A nanobody against an Rrf2 family transcriptional regulator

The surface that this nanobody covers is made mostly of helices and loops, with a little strand at one edge. It is a polar surface, with acidic and basic side chains interspersed among small residues that leave the backbone accessible. It belongs to an Rrf2 family transcriptional regulator from the Parcubacteria group, and the sequence may represent just one domain of that protein.

The target sequence is MMFTTKTEYGMRAMLALLKADEKNPLSLAQIAKEEHISQPYLERLFKQLKTDGLVKSAKGSSGGYYLARKPQDINMFEIVEALEGPLSVFYCMSEGARKMVCTPTRCLTKNVWHELQANIIKTLRKFTLADLA

The starting nanobody is QVQLQESGGGLVQAGGSLRLSCAASGSISNIKYATWYRQAPGKQREWVATMTKYGSINYASSVEGRFTLSRDNAKNTVYLQMNSLKPEDTAVYYCNLGNPADEYWGQGTQVTVSS

Co-folded model of the target and the binder:
């Protein structure tokens, strides 16, 4: 599974943070209102983004968020990996995939799938959050 | 309750190498990300590199190809190998480790690169 609505909503939430900083963090309630995304869903997304160090929560009980680093330092692969997990272009390449239908010594196409996956990752790393502004 | 102790900074001539260490006082197995920042005098703190919970490593463009971030869970230590150092790399380097619940910072170690 490469991309889901997590990626779309996560990108929109991250772009909303462009106007925030440590002194003026943006609350999940404000992002929910502005982006028309449910606040409980944003809470799940931001837990994942925070787990990879892409966002930081402000000190205090009301909690707001800001980007952990400048937008030009956050590439699209980082956001996708945080929200979707490790990228996989084919079933036998995903972590935990069963290999019963694909014998390792006889899978003549796995190098094609590895190269495709590498190129997708390379492409995602080319674009930063700043490029989307 | 993790405390971080940075070391390995110092004075080095341009083109030289240093290896920074960030030793933790306890287990870092529950740490999800490991990051290095740096701050030169009179400048804003700048991101250098991050390792994610999946082991992916991302570098600032100014250091990519010269710096290598690594982590040794058995020693509870995060490293930054800095090669081909330039005067513009002069800064105080900070390690930052965290998970969703907790965030830890070192005190910083000075790196000075003379031309």
């Amino acid at each position: 599974m490469m991309f889901t609505t997590k990626t779309e909503y996560g990108m929109r939430a991250m772009l909303a943070l462009l106007k925030a900083d440590e002194k003026n963090p943006l609350s999940l309630a404000q992002i929910a209102k502005e982006e028309h995304i449910s606040q409980p869903y944003l809470e799940r997304l931001f837990k994942q983004l925070k787990t990879d160090g892409l966002v930081k929560s402000a000190k205090g009980s009301s909690g707001g968020y800001y980007l952990a680093r400048k937008p030009q330092d956050i590439n699209m692969f980082e956001i996708v990996e945080a929200l979707e997990g490790p990228l996989s272009v084919f079933y036998c390449m995903s972590e935990g995939a069963r290999k019963m239908v694909c014998t390792p010594t006889r899978c003549l196409t796995k190098n094609v799938w590895h190269e495709l996956q590498a190129n997708i990752i390379k492409t995602l790393r080319k674009f930063t959050l700043a490029d989307l502004a | 309750q993790v405390q971080l102790q940075e070391s390995g900074g110092g004075l080095v001539q341009a083109g030289g190498s240093l290896r920074l260490s960030c030793a933790a006082s306890g287990s870092i197995s529950n740490i999800k990300y490991a990051t290095w920042y740096r701050q030169a005098p009179g400048k804003q703190r700048e991101w250098v590199a991050t390792m994610t919970k999946y082991g992916s490593i991302n570098y600032a463009s100014s250091v990519e190809g010269r710096f290598t971030l690594s982590r040794d869970n058995a020693k509870n230590t995060v490293y930054l190998q800095m090669n081909s150092l330039k005067p513009e790399d002069t800064a105080v380097y900070y390690c930052n480790l965290g998970n969703p619940a907790d965030e830890y910072w070192g005190q910083g170690t000075q790196v000075t690169v003379s031309s």

Residues are numbered sequentially along each chain, not by an antibody scheme. All structures and effects of substitutions described here are inferred from computer modelling, not measured. Each trial alters the running best, which at first is the starting nanobody.

The first trial puts proline in place of the binder's Ser56, in CDR2, and the variant is predicted to bind far worse. Serine donates a hydrogen bond to the target's Glu81, whereas the proline variant has no reliable bound arrangement. Proline lacks the hydroxyl and also restricts the backbone, and either could be responsible. Serine stays.

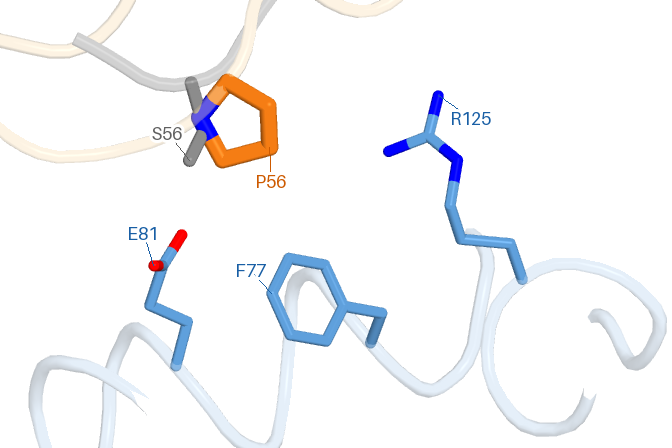
Proline in place of Ser56 near the target's Phe77, Glu81 and Arg125, with the old side chain gray, the new one orange and target residues blue. Only one of the repeated predictions is pictured each time, with dashes for its possible hydrogen bonds; the text counts only contacts that most of the models share.

With histidine in place of Tyr54, also in CDR2, the binder is expected to grip the target about the same. Tyrosine lies against the target's Glu81, Gly85 and Pro86. The smaller histidine ring keeps Glu81 and Pro86 but misses Gly85, and the binder's Thr52 loses its hydrogen bond to Glu81. A partial fit apparently suffices, but the substitution is not kept.

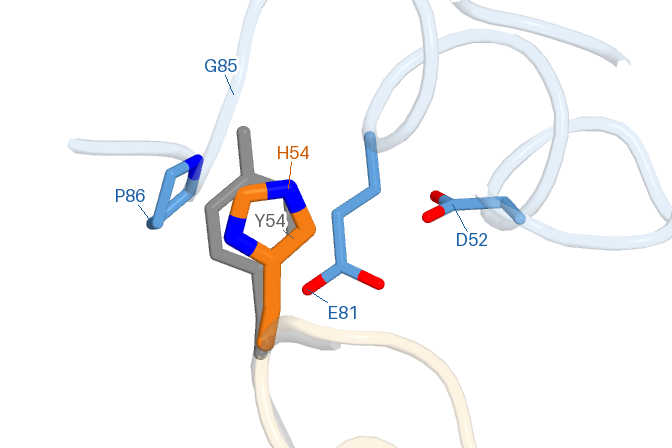
Histidine in place of Tyr54, with the target's Asp52, Glu81, Gly85 and Pro86.

If isoleucine replaces the binder's Ser56 and aspartate replaces Asn96 in CDR3, the running best is predicted to remain by far the better binder. The original residues form hydrogen bonds to the target's Glu81 and Lys56, respectively. Aspartate might in principle pair with that lysine, but the variant cannot be placed on the target with confidence. The blame cannot be divided, and both substitutions are dropped.

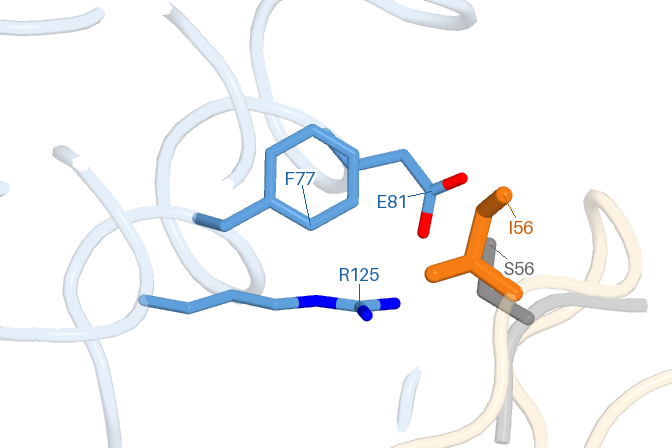
Isoleucine in place of Ser56, with the target's Phe77, Glu81 and Arg125.

Introducing tyrosine in place of the binder's Ser56 should make binding much weaker. Again no dependable complex emerges. Tyrosine has a hydroxyl, but carries it much farther from the backbone than serine does. Together, the replacements tried here suggest a need for a small donor close to the target's Glu81, so serine remains.

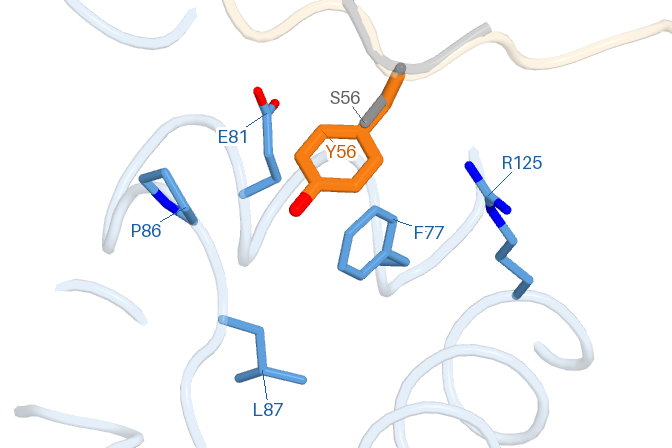
Tyrosine in place of Ser56, with the target's Phe77, Glu81, Pro86, Leu87 and Arg125.

The variant with valine in place of the binder's Asn96 is predicted to bind about as well as the running best. The hydrogen bond to the target's Lys56 goes, and valine finds no steady partner. Elsewhere, contacts with the target's Asp52, Ala68 and Arg69 are lost, while others form with Thr51, Asn75 and Arg125. These shifts may offset one another, and the bond to lysine seems dispensable. Asparagine is retained.

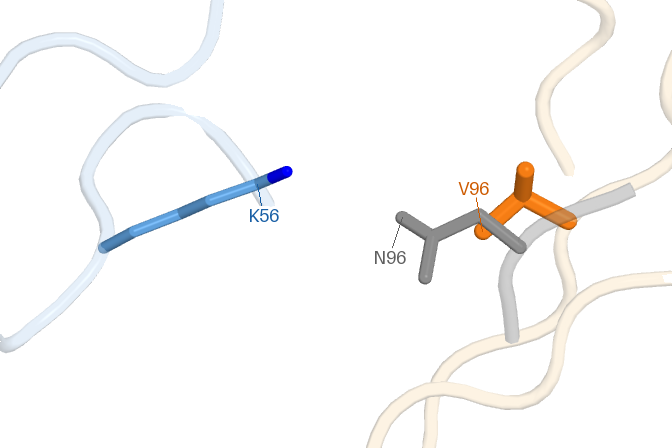
Valine in place of Asn96, with the target's Lys56.

With leucine in place of Ile57, in CDR2, the modelled grip is about the same. Either isomer only brushes the target's Arg125, which probably explains why the shape matters little. The binder's Lys53 gains packing against the target's Asp52, while its Pro100 lets go of the target's Lys50 and Thr51. The running best is unchanged.

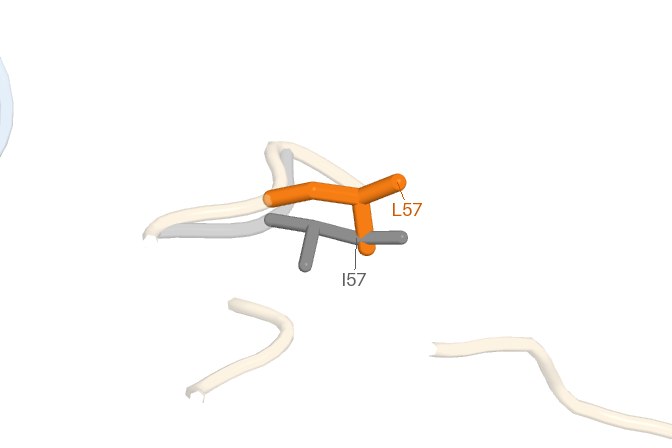
Leucine in place of Ile57, with no target residue near enough to be drawn.

If glutamate takes the place of Asn58 in CDR2 and leucine that of Pro100 in CDR3, the running best is expected to stay far ahead. Asn58 forms hydrogen bonds with the target's Glu78 and Arg125, while Pro100 rests on Thr51 and bonds to Lys50 through its backbone. The variant yields no trustworthy binding position. Repulsion from Glu78 and a loosened CDR3 are both plausible causes, but the trial cannot separate them. Neither substitution is kept.

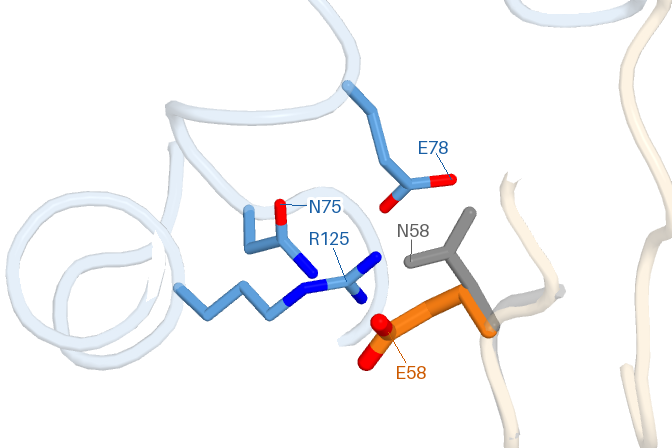
Glutamate in place of Asn58, laid onto the earlier design's pose, with the target's Asn75, Glu78 and Arg125.

Placing phenylalanine at the binder's Tyr54 should make binding tighter. The ring covers the target's Glu81, Gly85 and Pro86 as before. Next door, the binder's Lys53 gains hydrogen bonds to Thr51 and the backbone of Gln48, and packs against Asp52, although Pro100 loses its contacts. The tyrosine hydroxyl has no evident bonding partner, so removing it may spare the cost of stripping away water while preserving the full ring contact that histidine lacks. This variant becomes the running best.

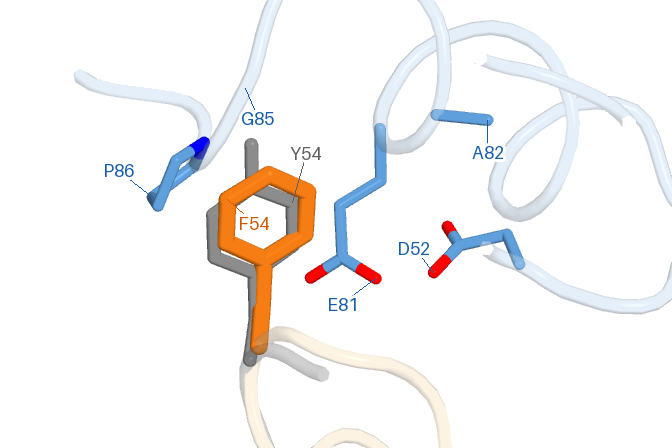
Phenylalanine in place of Tyr54, with the target's Asp52, Glu81, Ala82, Gly85 and Pro86.

The variant with asparagine in place of Thr52 in CDR2 and aspartate in place of Glu103 in CDR3 is predicted to bind better. Both residues keep their predecessors' roles: asparagine packs on the target's Asp52 and bonds to Glu81, and aspartate forms the salt bridge with Lys56. The new contacts appear elsewhere, from the binder's Asn58 to the target's Asn75 and from its Asp102 to the target's Lys59. The loops may be seated slightly differently, but neither substitution can be credited alone. Both are carried forward.

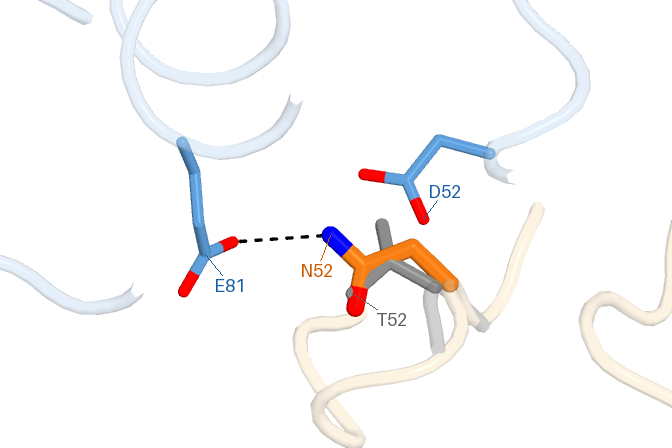
Asparagine in place of Thr52, with the target's Asp52 and Glu81.

With aspartate in place of Ala101, in CDR3, the binder is computed to hold the target about equally well. Alanine only grazes the target's Lys50, and aspartate does no more. An opposite charge in the neighbourhood seems to offer little when no salt bridge forms. Alanine stays.

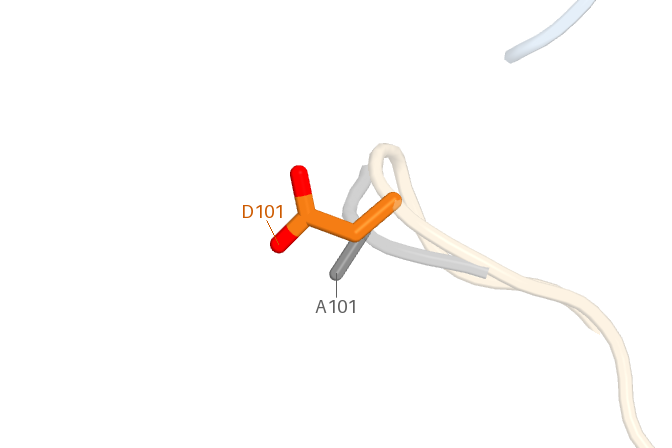
Aspartate in place of Ala101, with no target residue within drawing range.

If asparagine replaces Lys32, in CDR1, the running best is predicted to be the better binder. Both side chains lean on the target's Thr51. With asparagine, however, the binder's Tyr33 loses its packing on that threonine, and its Lys53 loses a backbone hydrogen bond to the target's Asp52. The longer lysine may help position these neighbours, and it is retained.

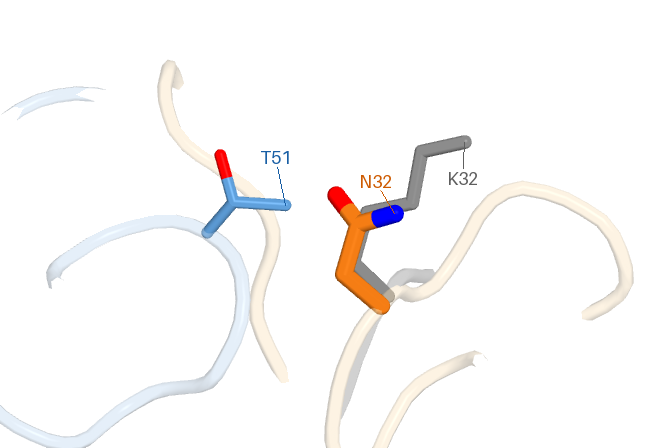
Asparagine in place of Lys32, with the target's Thr51.

Putting leucine in place of the binder's Asn58 should weaken binding greatly. In the running best, asparagine forms hydrogen bonds with the target's Asn75, Glu78 and Arg125. Leucine is similar in shape and still packs on Glu78, but makes none of these bonds. This points to the amide, which can both donate and accept, as what this polar site needs. Leucine is discarded.

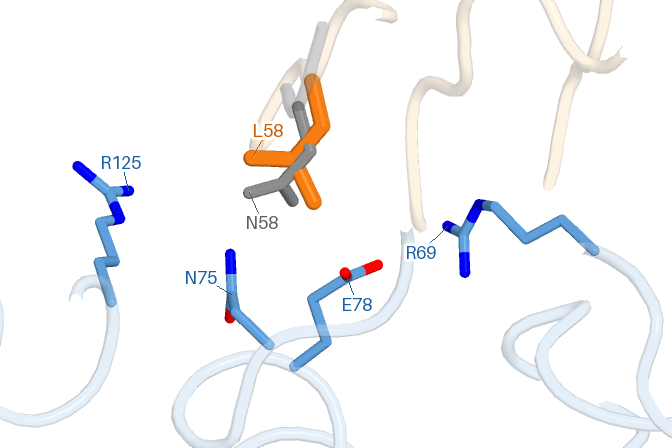
Leucine in place of Asn58, with the target's Arg69, Asn75, Glu78 and Arg125.

The variant with arginine in place of the binder's Asn96 is predicted to bind far worse. A hydrogen bond to the target's Lys56 gives way to a close approach of like charges. The binder's Tyr37 also loses its bond to the backbone of the target's Ala68, and CDR2 contacts with the target's Asp52 fall away. Since valine is tolerated here, added charge and bulk are likelier causes than the missing bond. Asparagine stays.

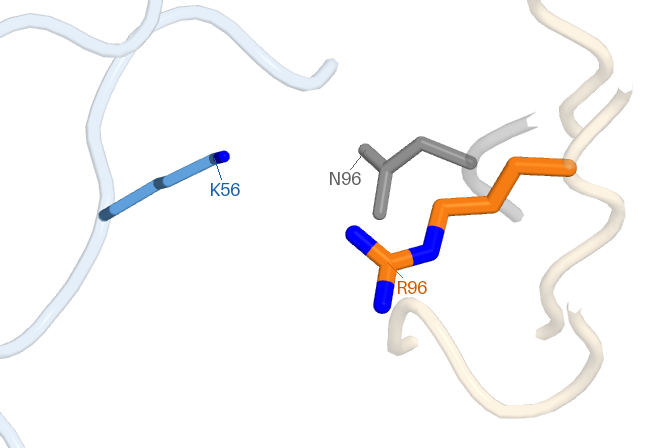
Arginine in place of Asn96, with the target's Lys56.

With serine in place of Lys53, in CDR2, the predicted grip is about the same. Lysine packs on the target's Thr51 and Asp52 and bonds to Asp52 through its backbone. Serine gives up the packing but keeps the backbone bond and adds a side-chain bond to Asp52. The binder's Phe54 gains contact with that aspartate, while Tyr33 leaves the target's Thr51 and Asp102 leaves its Lys59. The exchange appears even and is not adopted.

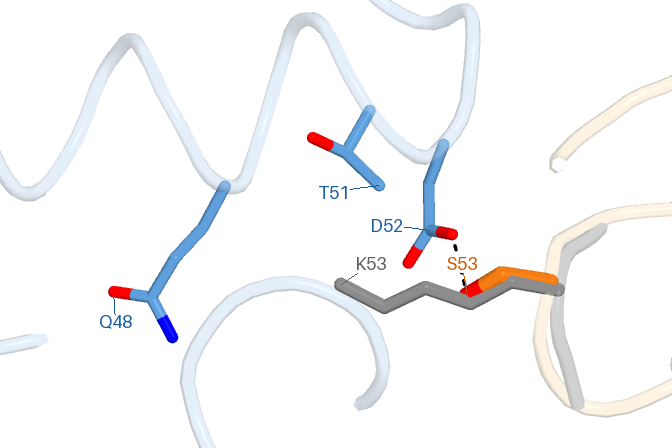
Serine in place of Lys53, with the target's Gln48, Thr51 and Asp52.

If arginine takes the place of the binder's Lys53, the running best is predicted to be outperformed. Arginine preserves the packing and the backbone bond, and adds a salt bridge with the target's Asp52 and hydrogen bonds to Gln48 and the backbone of Ala82. The binder's Pro100 regains its backbone bond to the target's Lys50, though the bridge from Asp102 to Lys59 is lost. The broad guanidinium group probably engages several partners more readily than the tip of lysine or a short serine can. The substitution is kept.

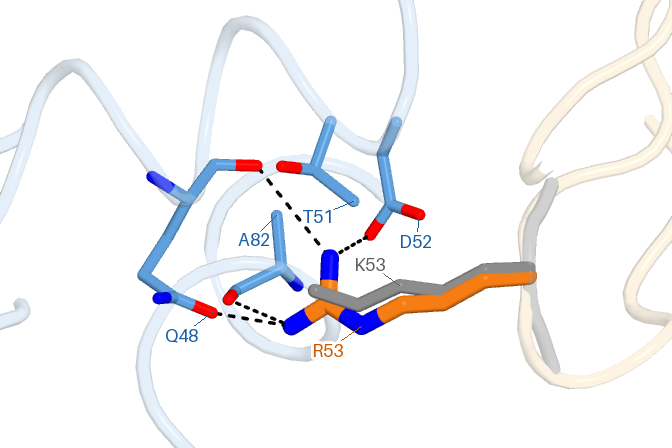
Arginine in place of Lys53, with the target's Gln48, Thr51, Asp52 and Ala82.

This variant is the best design overall, combining Asn52, Arg53, Phe54 and Asp103. Its interface is modelled with confidence, and it is predicted to bind far better than the starting nanobody.

The final sequence is QVQLQESGGGLVQAGGSLRLSCAASGSISNIKYATWYRQAPGKQREWVATMNRFGSINYASSVEGRFTLSRDNAKNTVYLQMNSLKPEDTAVYYCNLGNPADDYWGQGTQVTVSS

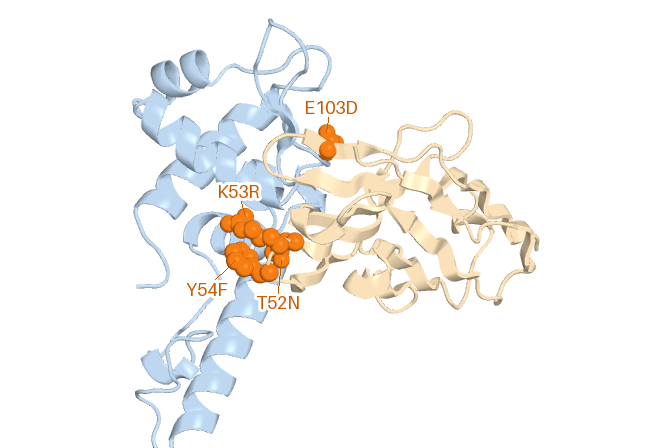
The whole final complex, with the target pale blue, the binder pale orange and side chains that differ from the start as orange spheres.

The predictions favor a binder whose CDR2 carries the interface. They prefer arginine at binder position 53, beside the target's Asp52, and phenylalanine at 54, over Glu81, Gly85 and Pro86. Position 56 suits a small hydroxyl donor for Glu81, and 58 an amide among Asn75, Glu78 and Arg125. Lysine at 32 appears to support the contacts around the target's Thr51. Asparagine at 52 and aspartate at 103 are favored as a pair, maintaining the bonds to the target's Glu81 and Lys56. The framework residues Tyr37 and Trp47, never varied, extend the modelled interface to the target's Ala68, Arg69 and Asp73.

Binder positions 57 and 101 seem tolerant of the changes tried. The predictions argue against proline or bulk at 56, a hydrophobic replacement at 58, shortening lysine to asparagine at 32, and a large positive side chain at 96, where it faces the target's Lys56.